Biochemist: The target is a bacterial putative Se/S carrier protein-like domain-containing protein.

Target sequence: MTGKPDYLIALFNSVSHVIRAERILNGQGIPHKIVPVPKHISSDCGVCIRFLPEYRDQIIQKLEGKTEIIEIREL

Starting nanobody, numbered sequentially along the chain: QVQLVESGGGLVQAGGSLRLSCAASGFGNSIVAMRWYRQAPGKEREWVAAIYSDGDPTYYADSVKGRFTISRDNAKNTVYLQMNSLKPEDTAVYYCNVYYSISSYYYRKYWGQGTQVTVSA

In silico complex, binder last:
């Protein structure tokens, strides 16, 4: 049985990448939140950006070339 | 098994042109974006250009806008980078990169092995 996750997260290399991403997404009006990276995920950075799955494609494209996403996973 | 093969690199005079190709195989329909990065000696790898599968929107680093064009063969998972008005600072190993889905909700990157571009003054 597959269900949609409530949220996805985008992982980044550093806090400064996360902050840059937040500023861009805020300017575009894309709902998101900075949250701690879940304990089961190994990350170089302790925070990530949480968002609803419907915004995934917008987020990937709006951040391209501005702040690098490492990967996207379900929360 | 997935594979990315870059080609088209070489030696060219400043002001000249080169066309790079990146052929992707084994990804099926999972590719979200195909991208070019480059790495000059002693420098960090930097993003150059990207093309997305949905509608083929393109994006460029400021340093290459107006000189480089990324395009894609819709019948094949092959991306091209047309590089015009080349400068010595464009000298680098150019890497193809694919951003692809593993599942509906899990996306990752895959890197090619690179092709050398050398621009002589």
């Amino acid at each position: 049985m597959t269900g949609k996750p409530d949220y996805l997260i985008a992982l980044f290399n550093s806090v400064s990448h996360v902050i840059r991403a937040e500023r861009i997404l805020n300017g575009q009006g894309i709902p998101h939140k900075i949250v701690p990276v879940p304990k089961h995920i190994s990350s170089d950075c302790g925070v990530c950006i949480r968002f609803l799955p419907e915004y995934r494609d917008q987020i990937i494209q709006k951040l391209e070339g501005k702040t690098e996403i490492i990967e996207i996973r379900e929360l | 098994q997935v594979q990315l093969v870059e080609s088209g690199g070489g030696l060219v005079q400043a002001g000249g042109s080169l066309r790079l190709s990146c052929a992707a195989s084994g990804f099926g329909n999972s590719i979200v974006a195909m991208r070019w990065y480059r790495q000059a000696p002693g420098k960090e790898r930097e993003w150059v250009a990207a093309i997305y599968s949905d509608g083929d929107p393109t994006y460029y680093a400021d340093s290459v806008k107006g000189r480089f064009t990324i395009s894609r063969d819709n019948a094949k998972n092959t991306v091209y980078l047309q590089m015009n008005s080349l400068k010595p600072e464009d000298t680098a190993v150019y890497y193809c990169n694919v951003y692809y889905s593993i599942s509906s909700y899990y996306y990752r990157k895959y890197w090619g092995q690179g092709t050398q571009v050398t621009v002589s003054a």

Structural biologist: All structures and outcomes here are predictions, and none has been checked by experiment.

Biochemist: The first design changes the binder's Lys109 to Glu, in CDR3. What does that do?

Structural biologist: The lysine forms a salt bridge with the target's Glu68, hydrogen-bonds to the Ile69 backbone and rests against Ile70. Reversing its charge is computed to be strongly favorable, and this becomes the best design so far. Glu109 lies against Glu68 and Ile70 and makes a backbone-to-backbone hydrogen bond with Ile70, while the binder's Tyr99 reaches the target's Ile72. The new backbone pairing and packing may outweigh both the like charge nearby and the loss of the bonds that the binder's Arg35 and Tyr37 make to Glu68.

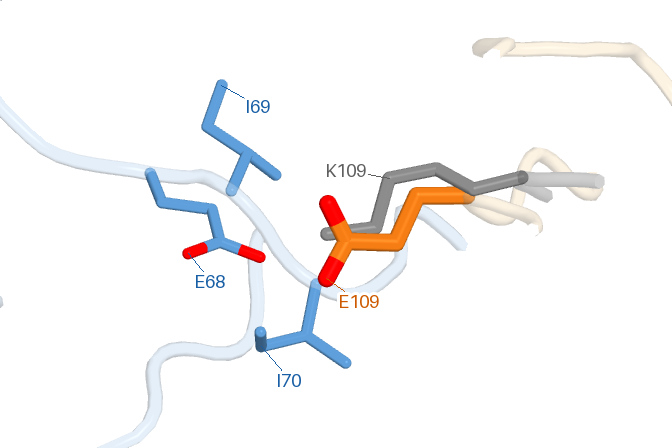
Lys109 to Glu beside the target's Glu68, Ile69 and Ile70, with the old side chain gray, the new one orange and target residues blue. Throughout, dashed lines are the polar contacts of just the one model drawn; the description keeps to bonds found in a majority of the models.

Biochemist: Keeping Glu109, what about Tyr105 to Phe, also in CDR3?

Structural biologist: The binder's Tyr105 sits against the target's Lys4, Pro5, Leu8 and Glu74. Removing its hydroxyl is computed to be unfavorable. Phenylalanine touches the same residues, so the contacts don't explain the loss, though a polar tip may suit this partly charged patch.

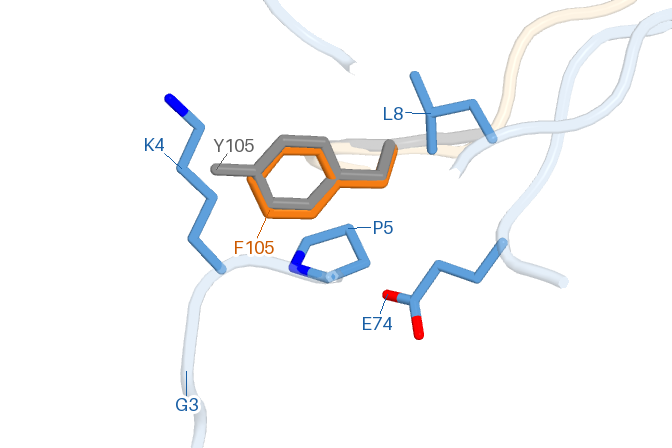
Tyr105 to Phe, with the target's Gly3, Lys4, Pro5, Leu8 and Glu74.

Biochemist: And Arg35 to Lys in CDR1, together with Ser104 to Asn in CDR3?

Structural biologist: Arg35 has a salt bridge with the target's Glu64, and Ser104 only grazes the target's Arg56. The pair is computed to be very unfavorable. Lysine keeps the salt bridge and asparagine brushes Glu74, but the binder's Tyr52 and Tyr99 lose a hydrogen bond and a packing contact, respectively, with the target's Ile60. That loosening may be the cost, though neither mutation can be singled out.

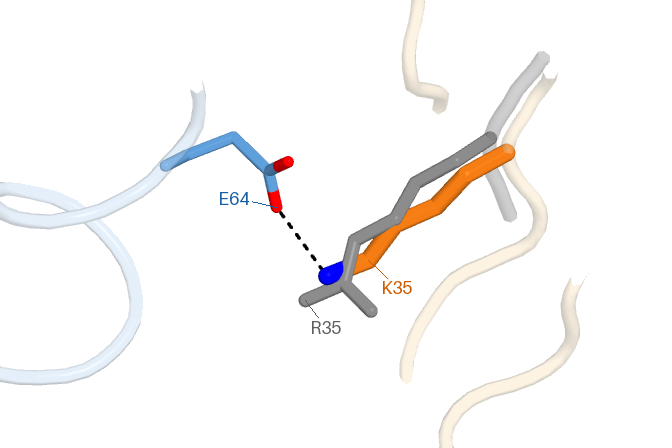
Arg35 to Lys, next to the target's Glu64.

Biochemist: In CDR2, how does the binder take Tyr52 to Trp with Tyr59 to Phe?

Structural biologist: Tyr52 lies on the target's Ile60, Gln61 and Glu64, hydrogen-bonding to Glu64 and the Ile60 backbone. Tyr59 hydrogen-bonds to Gln61. Together the mutations are computed to be unfavorable. Tryptophan keeps the bond to Glu64 but loses its packing there and the bond to Ile60, while phenylalanine merely leans on Gln61. The missing hydroxyls probably matter, in unknown proportions.

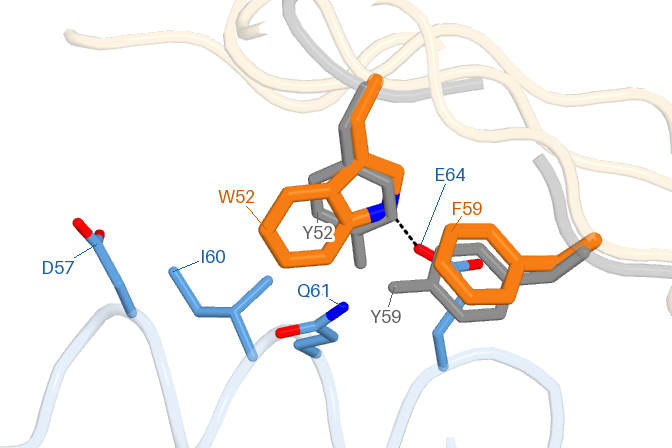
Tyr52 to Trp and Tyr59 to Phe, with the target's Asp57, Ile60, Gln61 and Glu64.

Biochemist: Suppose Tyr59 to Leu is combined with Tyr105 to Phe.

Structural biologist: These tyrosines provide the hydrogen bond to the target's Gln61 and the packing around its Pro5 and Leu8. This design is computed to be highly unfavorable, and no reliable binding arrangement emerges. Phe105 alone costs less, so Leu59, which cannot make that side-chain bond, probably adds to the damage.

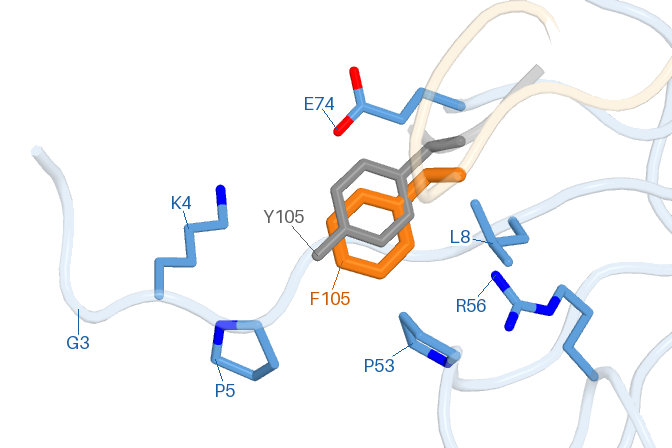
Tyr105 to Phe, with the target's Gly3, Lys4, Pro5, Leu8, Pro53, Arg56 and Glu74.

Biochemist: What about Tyr105 to Leu by itself?

Structural biologist: That replaces the ring lying across the target's Lys4, Pro5, Leu8 and Glu74. It is computed to be very unfavorable, leaving the binder's placement uncertain. Leucine is shorter and branched, so it presumably cannot cover the patch as a flat ring does.

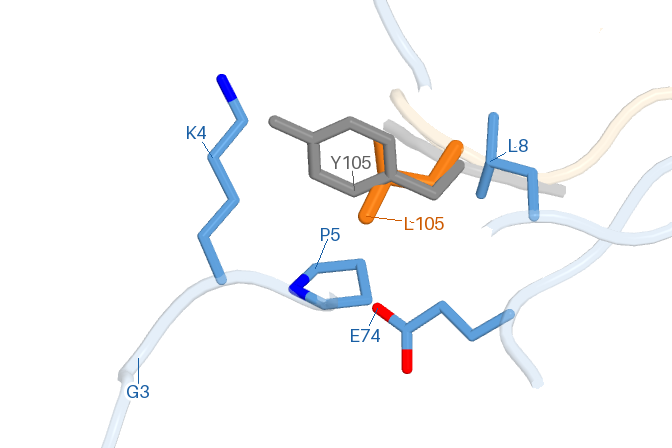
Tyr105 to Leu, near the target's Gly3, Lys4, Pro5, Leu8 and Glu74.

Biochemist: Next come Asp54 to Glu in CDR2 and Tyr100 to Arg in CDR3.

Structural biologist: Neither original residue touches the target consistently. The combination is computed to be favorable, so the best design so far now carries Glu54, Arg100 and Glu109. The new side chains make no steady contact either. Elsewhere, the binder's Ser104 gains a backbone hydrogen bond with the target's Arg56, and its Tyr107 settles onto Ile60. In exchange, the binder's Tyr52 and Tyr106 lose hydrogen bonds to Ile60 and Glu71, respectively, and Tyr99 leaves Ile72. An indirect effect on loop shape is plausible, but neither mutation can claim it alone.

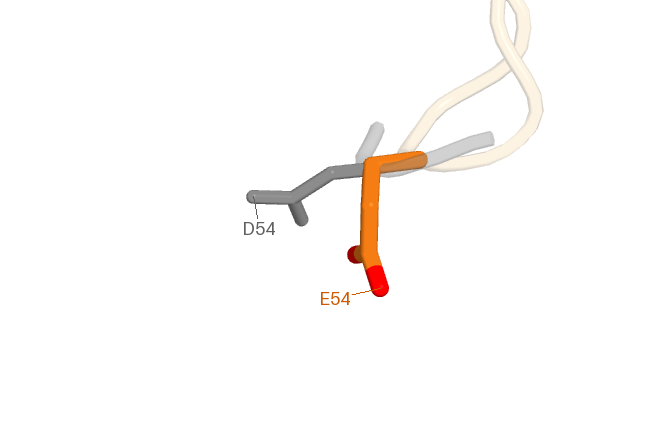
Asp54 to Glu, with no target residue near enough to be drawn.

Biochemist: On that background, what happens with Tyr52 to Leu plus Tyr105 to Leu?

Structural biologist: Tyr52 now rests on the target's Ile60 and Glu64 and hydrogen-bonds to the latter, while Tyr105 covers its usual patch around Pro5. Replacing both is computed to be strongly unfavorable, with no dependable model of the complex. Leu105 alone behaves similarly on the earlier background, so this says little about Leu52.

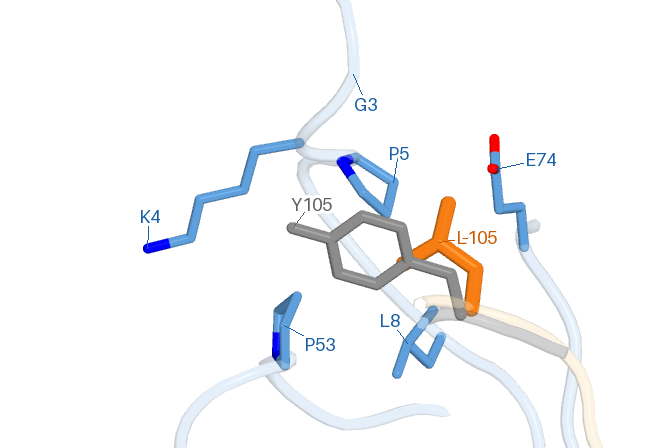
Tyr105 to Leu in an overlay on the earlier design, with the target's Gly3, Lys4, Pro5, Leu8, Pro53 and Glu74.

Biochemist: How about Arg108 to Ser, in CDR3?

Structural biologist: The arginine only skims the target's Ile70 and Glu71. Its replacement is computed to be unfavorable by a wide margin. Serine skims the same residues. The binder's Tyr99 loses the target's Ile69, but Tyr52 and Tyr106 regain hydrogen bonds, so the contacts hardly account for the result. Arginine may support the loop or complement the acidic surface from a distance.

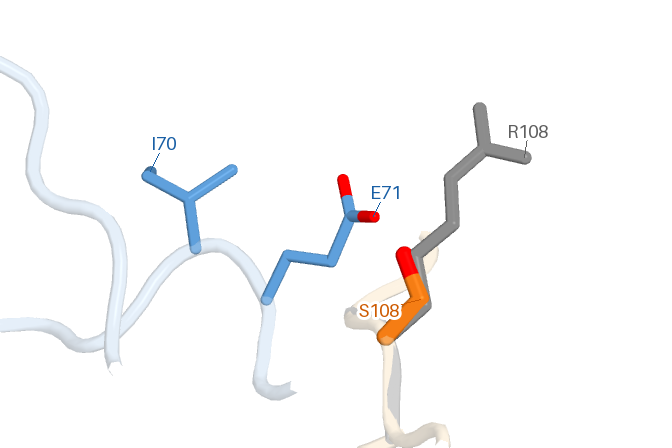
Arg108 to Ser, beside the target's Ile70 and Glu71.

Biochemist: And Ser104 to Tyr with Glu109 to Pro?

Structural biologist: Ser104 has its backbone bond with the target's Arg56, and Glu109 touches Glu68 and pairs with the Ile70 backbone. This design is computed to be very unfavorable. Tyr104 keeps its bond and adds packing on Arg56, but Pro109 retains only packing on Ile70, and the binder's Tyr99 again loses Ile69. Proline has no amide hydrogen and restricts the backbone, which could explain the lost pairing, although Tyr104 may share the blame.

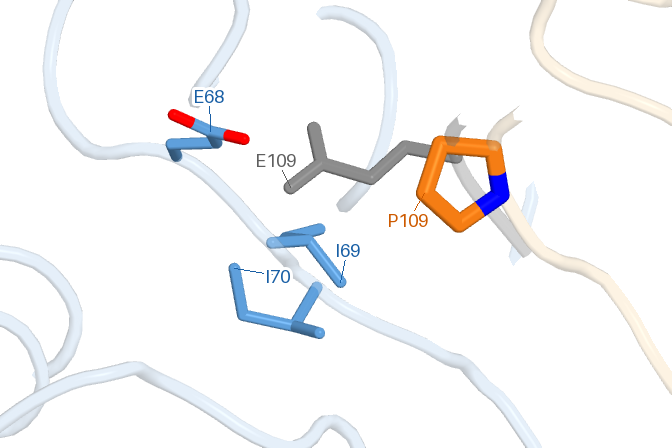
Glu109 to Pro, with the target's Glu68, Ile69 and Ile70.

Biochemist: What do Tyr105 to Asn and Glu109 to Phe do together?

Structural biologist: The original residues hold the target's Pro5 and Leu8 patch and its Ile70 backbone, respectively. Changing both is computed to be highly unfavorable, and the binder cannot be placed with confidence. Asparagine is probably too small to stand in for the ring, but the effect of Phe109 cannot be separated out.

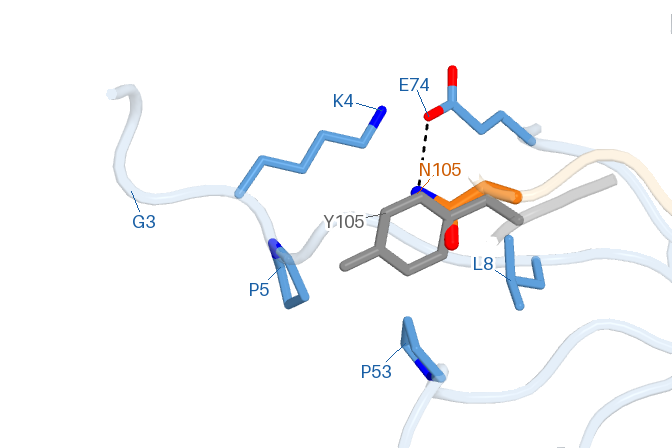
Tyr105 to Asn, with the target's Gly3, Lys4, Pro5, Leu8, Pro53 and Glu74.

Biochemist: What about Ser104 to Glu alone?

Structural biologist: The serine's contact is that backbone hydrogen bond with the target's Arg56. The mutation is computed to be roughly neutral, so Ser104 stays. Glutamate keeps the bond and forms no salt bridge with the arginine, suggesting that its charge adds little here.

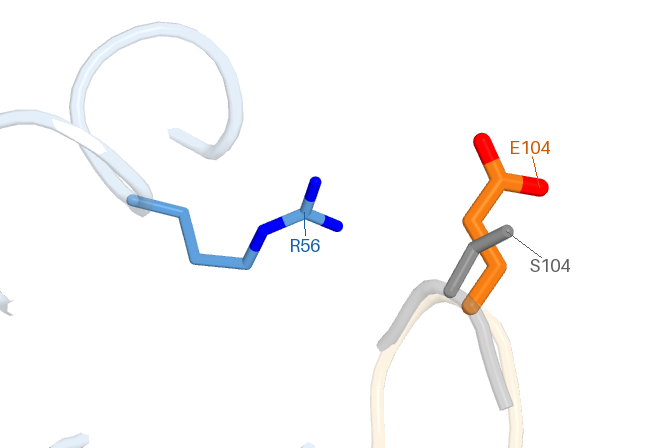
Ser104 to Glu, next to the target's Arg56.

Biochemist: And Tyr105 to Pro?

Structural biologist: Here the tyrosine again starts against the target's Lys4, Pro5, Leu8 and Glu74. Proline is computed to be strongly unfavorable. It makes no lasting contact, and its neighbors suffer too: the binder's Ser104 loses its bond with Arg56, Tyr106 comes off Glu71, and Tyr107 loses its backbone pairing with Ile72, though it gains packing there. Proline likely distorts the loop as well as removing the ring.

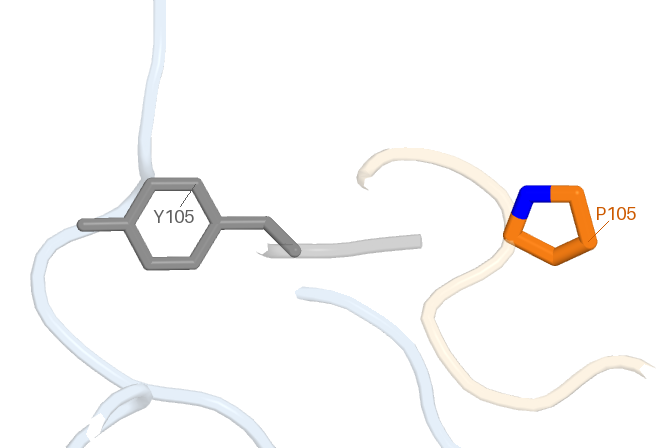
Tyr105 to Pro with the earlier binder overlaid on the new model, and no target residue near enough to be drawn.

Biochemist: How does Tyr105 to Arg fare?

Structural biologist: The patch under the tyrosine mixes the target's nonpolar Pro5 and Leu8 with its charged Lys4 and Glu74. Arginine there is computed to be unfavorable. It forms salt bridges with the target's Asp6 and Glu74, hydrogen-bonds to the Asp6 backbone and still lies on Leu8, but gives up Lys4 and Pro5. Those polar gains apparently fall short of replacing the tyrosine's fit.

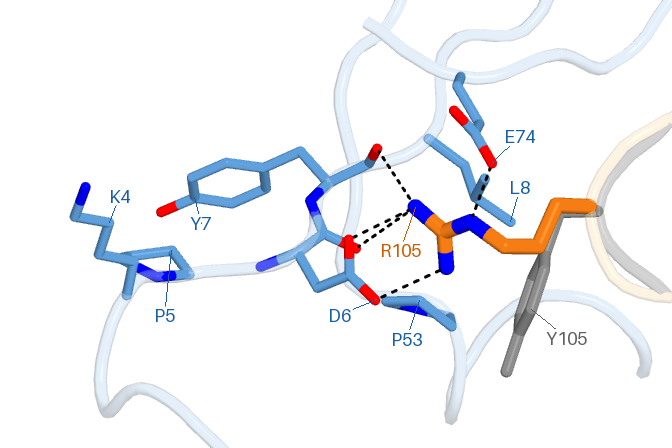
Tyr105 to Arg, among the target's Lys4, Pro5, Asp6, Tyr7, Leu8, Pro53 and Glu74.

Biochemist: What if Tyr105 to Arg comes with Tyr106 to Met?

Structural biologist: Beside Tyr105 and its patch, the binder's Tyr106 lies across the target's Glu71 and Arg73. The double mutation is computed to be very unfavorable. Methionine touches only Arg73, Arg105 keeps Leu8 and Glu74 but misses Asp6, and the binder's Tyr99 loses Ile69. Since Arg105 alone costs less, a broad ring at position 106 probably helps span the target's strand.

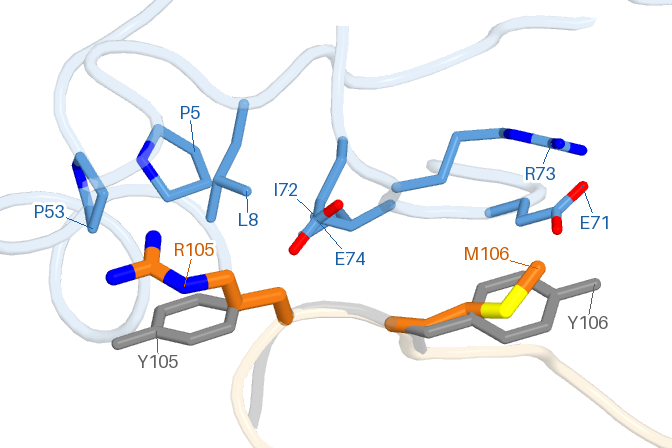
Tyr105 to Arg and Tyr106 to Met, with the target's Pro5, Leu8, Pro53, Glu71, Ile72, Arg73 and Glu74.

Biochemist: And Glu109 to Asp?

Structural biologist: The glutamate lies against the target's Glu68 and Ile70 and pairs with the Ile70 backbone. Shortening it by one carbon is computed to be strongly unfavorable. Aspartate scarcely reaches Ile70, and the backbone bond disappears. With the charge unchanged, glutamate's advantage seems to lie in its reach and its compatibility with that backbone arrangement.

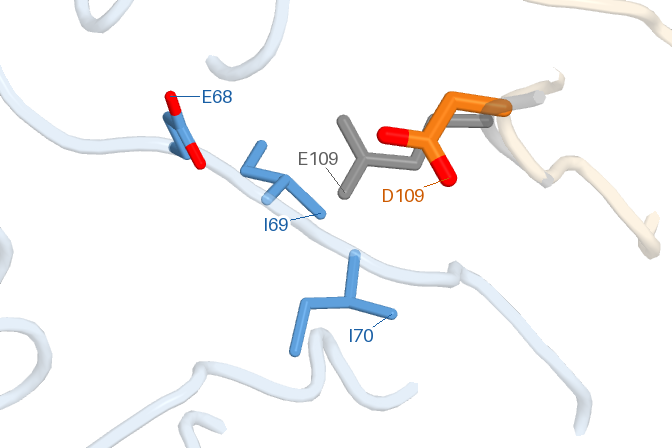
Glu109 to Asp, beside the target's Glu68, Ile69 and Ile70.

Biochemist: What about Tyr99 to Phe, in CDR3?

Structural biologist: The binder's Tyr99 nestles against the target's Ile60 and Ile69. This mutation is computed to be favorable and is kept in the best design so far. Phenylalanine holds both isoleucines and adds Ile72, against which the binder's Tyr107 now packs too. A ring without a hydroxyl likely fits this hydrophobic cluster better.

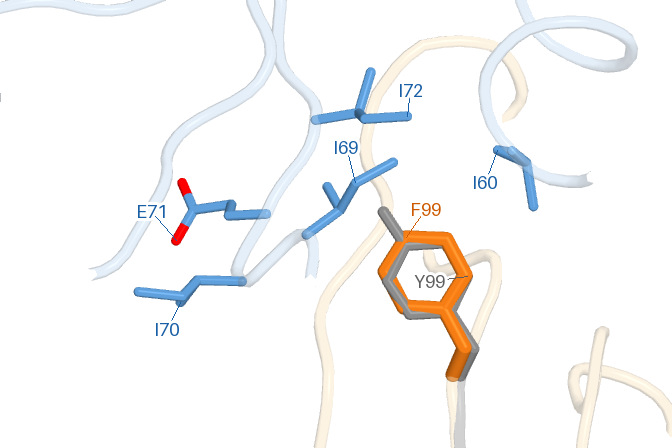
Tyr99 to Phe, with the target's Ile60, Ile69, Ile70, Glu71 and Ile72.

Biochemist: Which design is best overall?

Structural biologist: The one combining Asp54 to Glu, Tyr99 to Phe, Tyr100 to Arg and Lys109 to Glu. It is computed to be far more favorable than the starting nanobody, with a confidently predicted interface.

Final sequence: QVQLVESGGGLVQAGGSLRLSCAASGFGNSIVAMRWYRQAPGKEREWVAAIYSEGDPTYYADSVKGRFTISRDNAKNTVYLQMNSLKPEDTAVYYCNVFRSISSYYYREYWGQGTQVTVSA

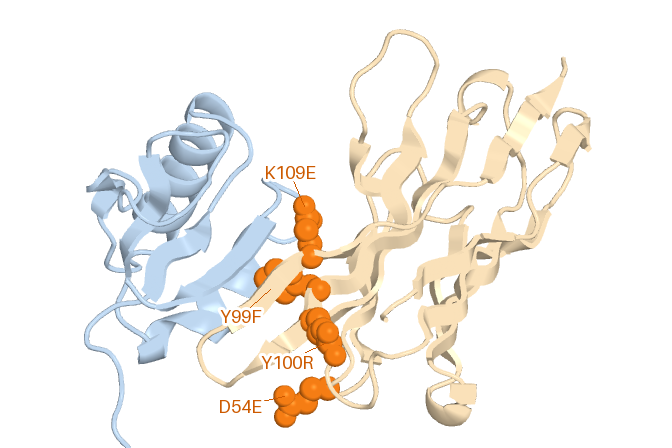
The final complex, with the target pale blue, the binder pale orange and side chains that differ from the start as orange spheres.

Biochemist: So what does this target want from a binder?

Structural biologist: The predictions favor a CDR3 that pairs with the target's backbone, through Tyr107 to Ile72 and Glu109 to Ile70, with a nonpolar Phe99 against the target's Ile60, Ile69 and Ile72. They prefer tyrosine at binder position 105 over every alternative tried, and a ring at 106 across the target's Glu71 and Arg73. Position 104 bonds to the target's Arg56 through backbone and accepts serine or glutamate. Around the target's Glu64, the binder retains Arg35, Trp47, Ala50 and Tyr52, though none is tested alone.

They also favor keeping Arg108 and the pair Glu54 and Arg100, despite little direct contact. They argue against proline at 105, a shorter acid at 109 and replacing the CDR2 tyrosines together, and they warn against giving up packing or backbone pairing for the sake of a salt bridge.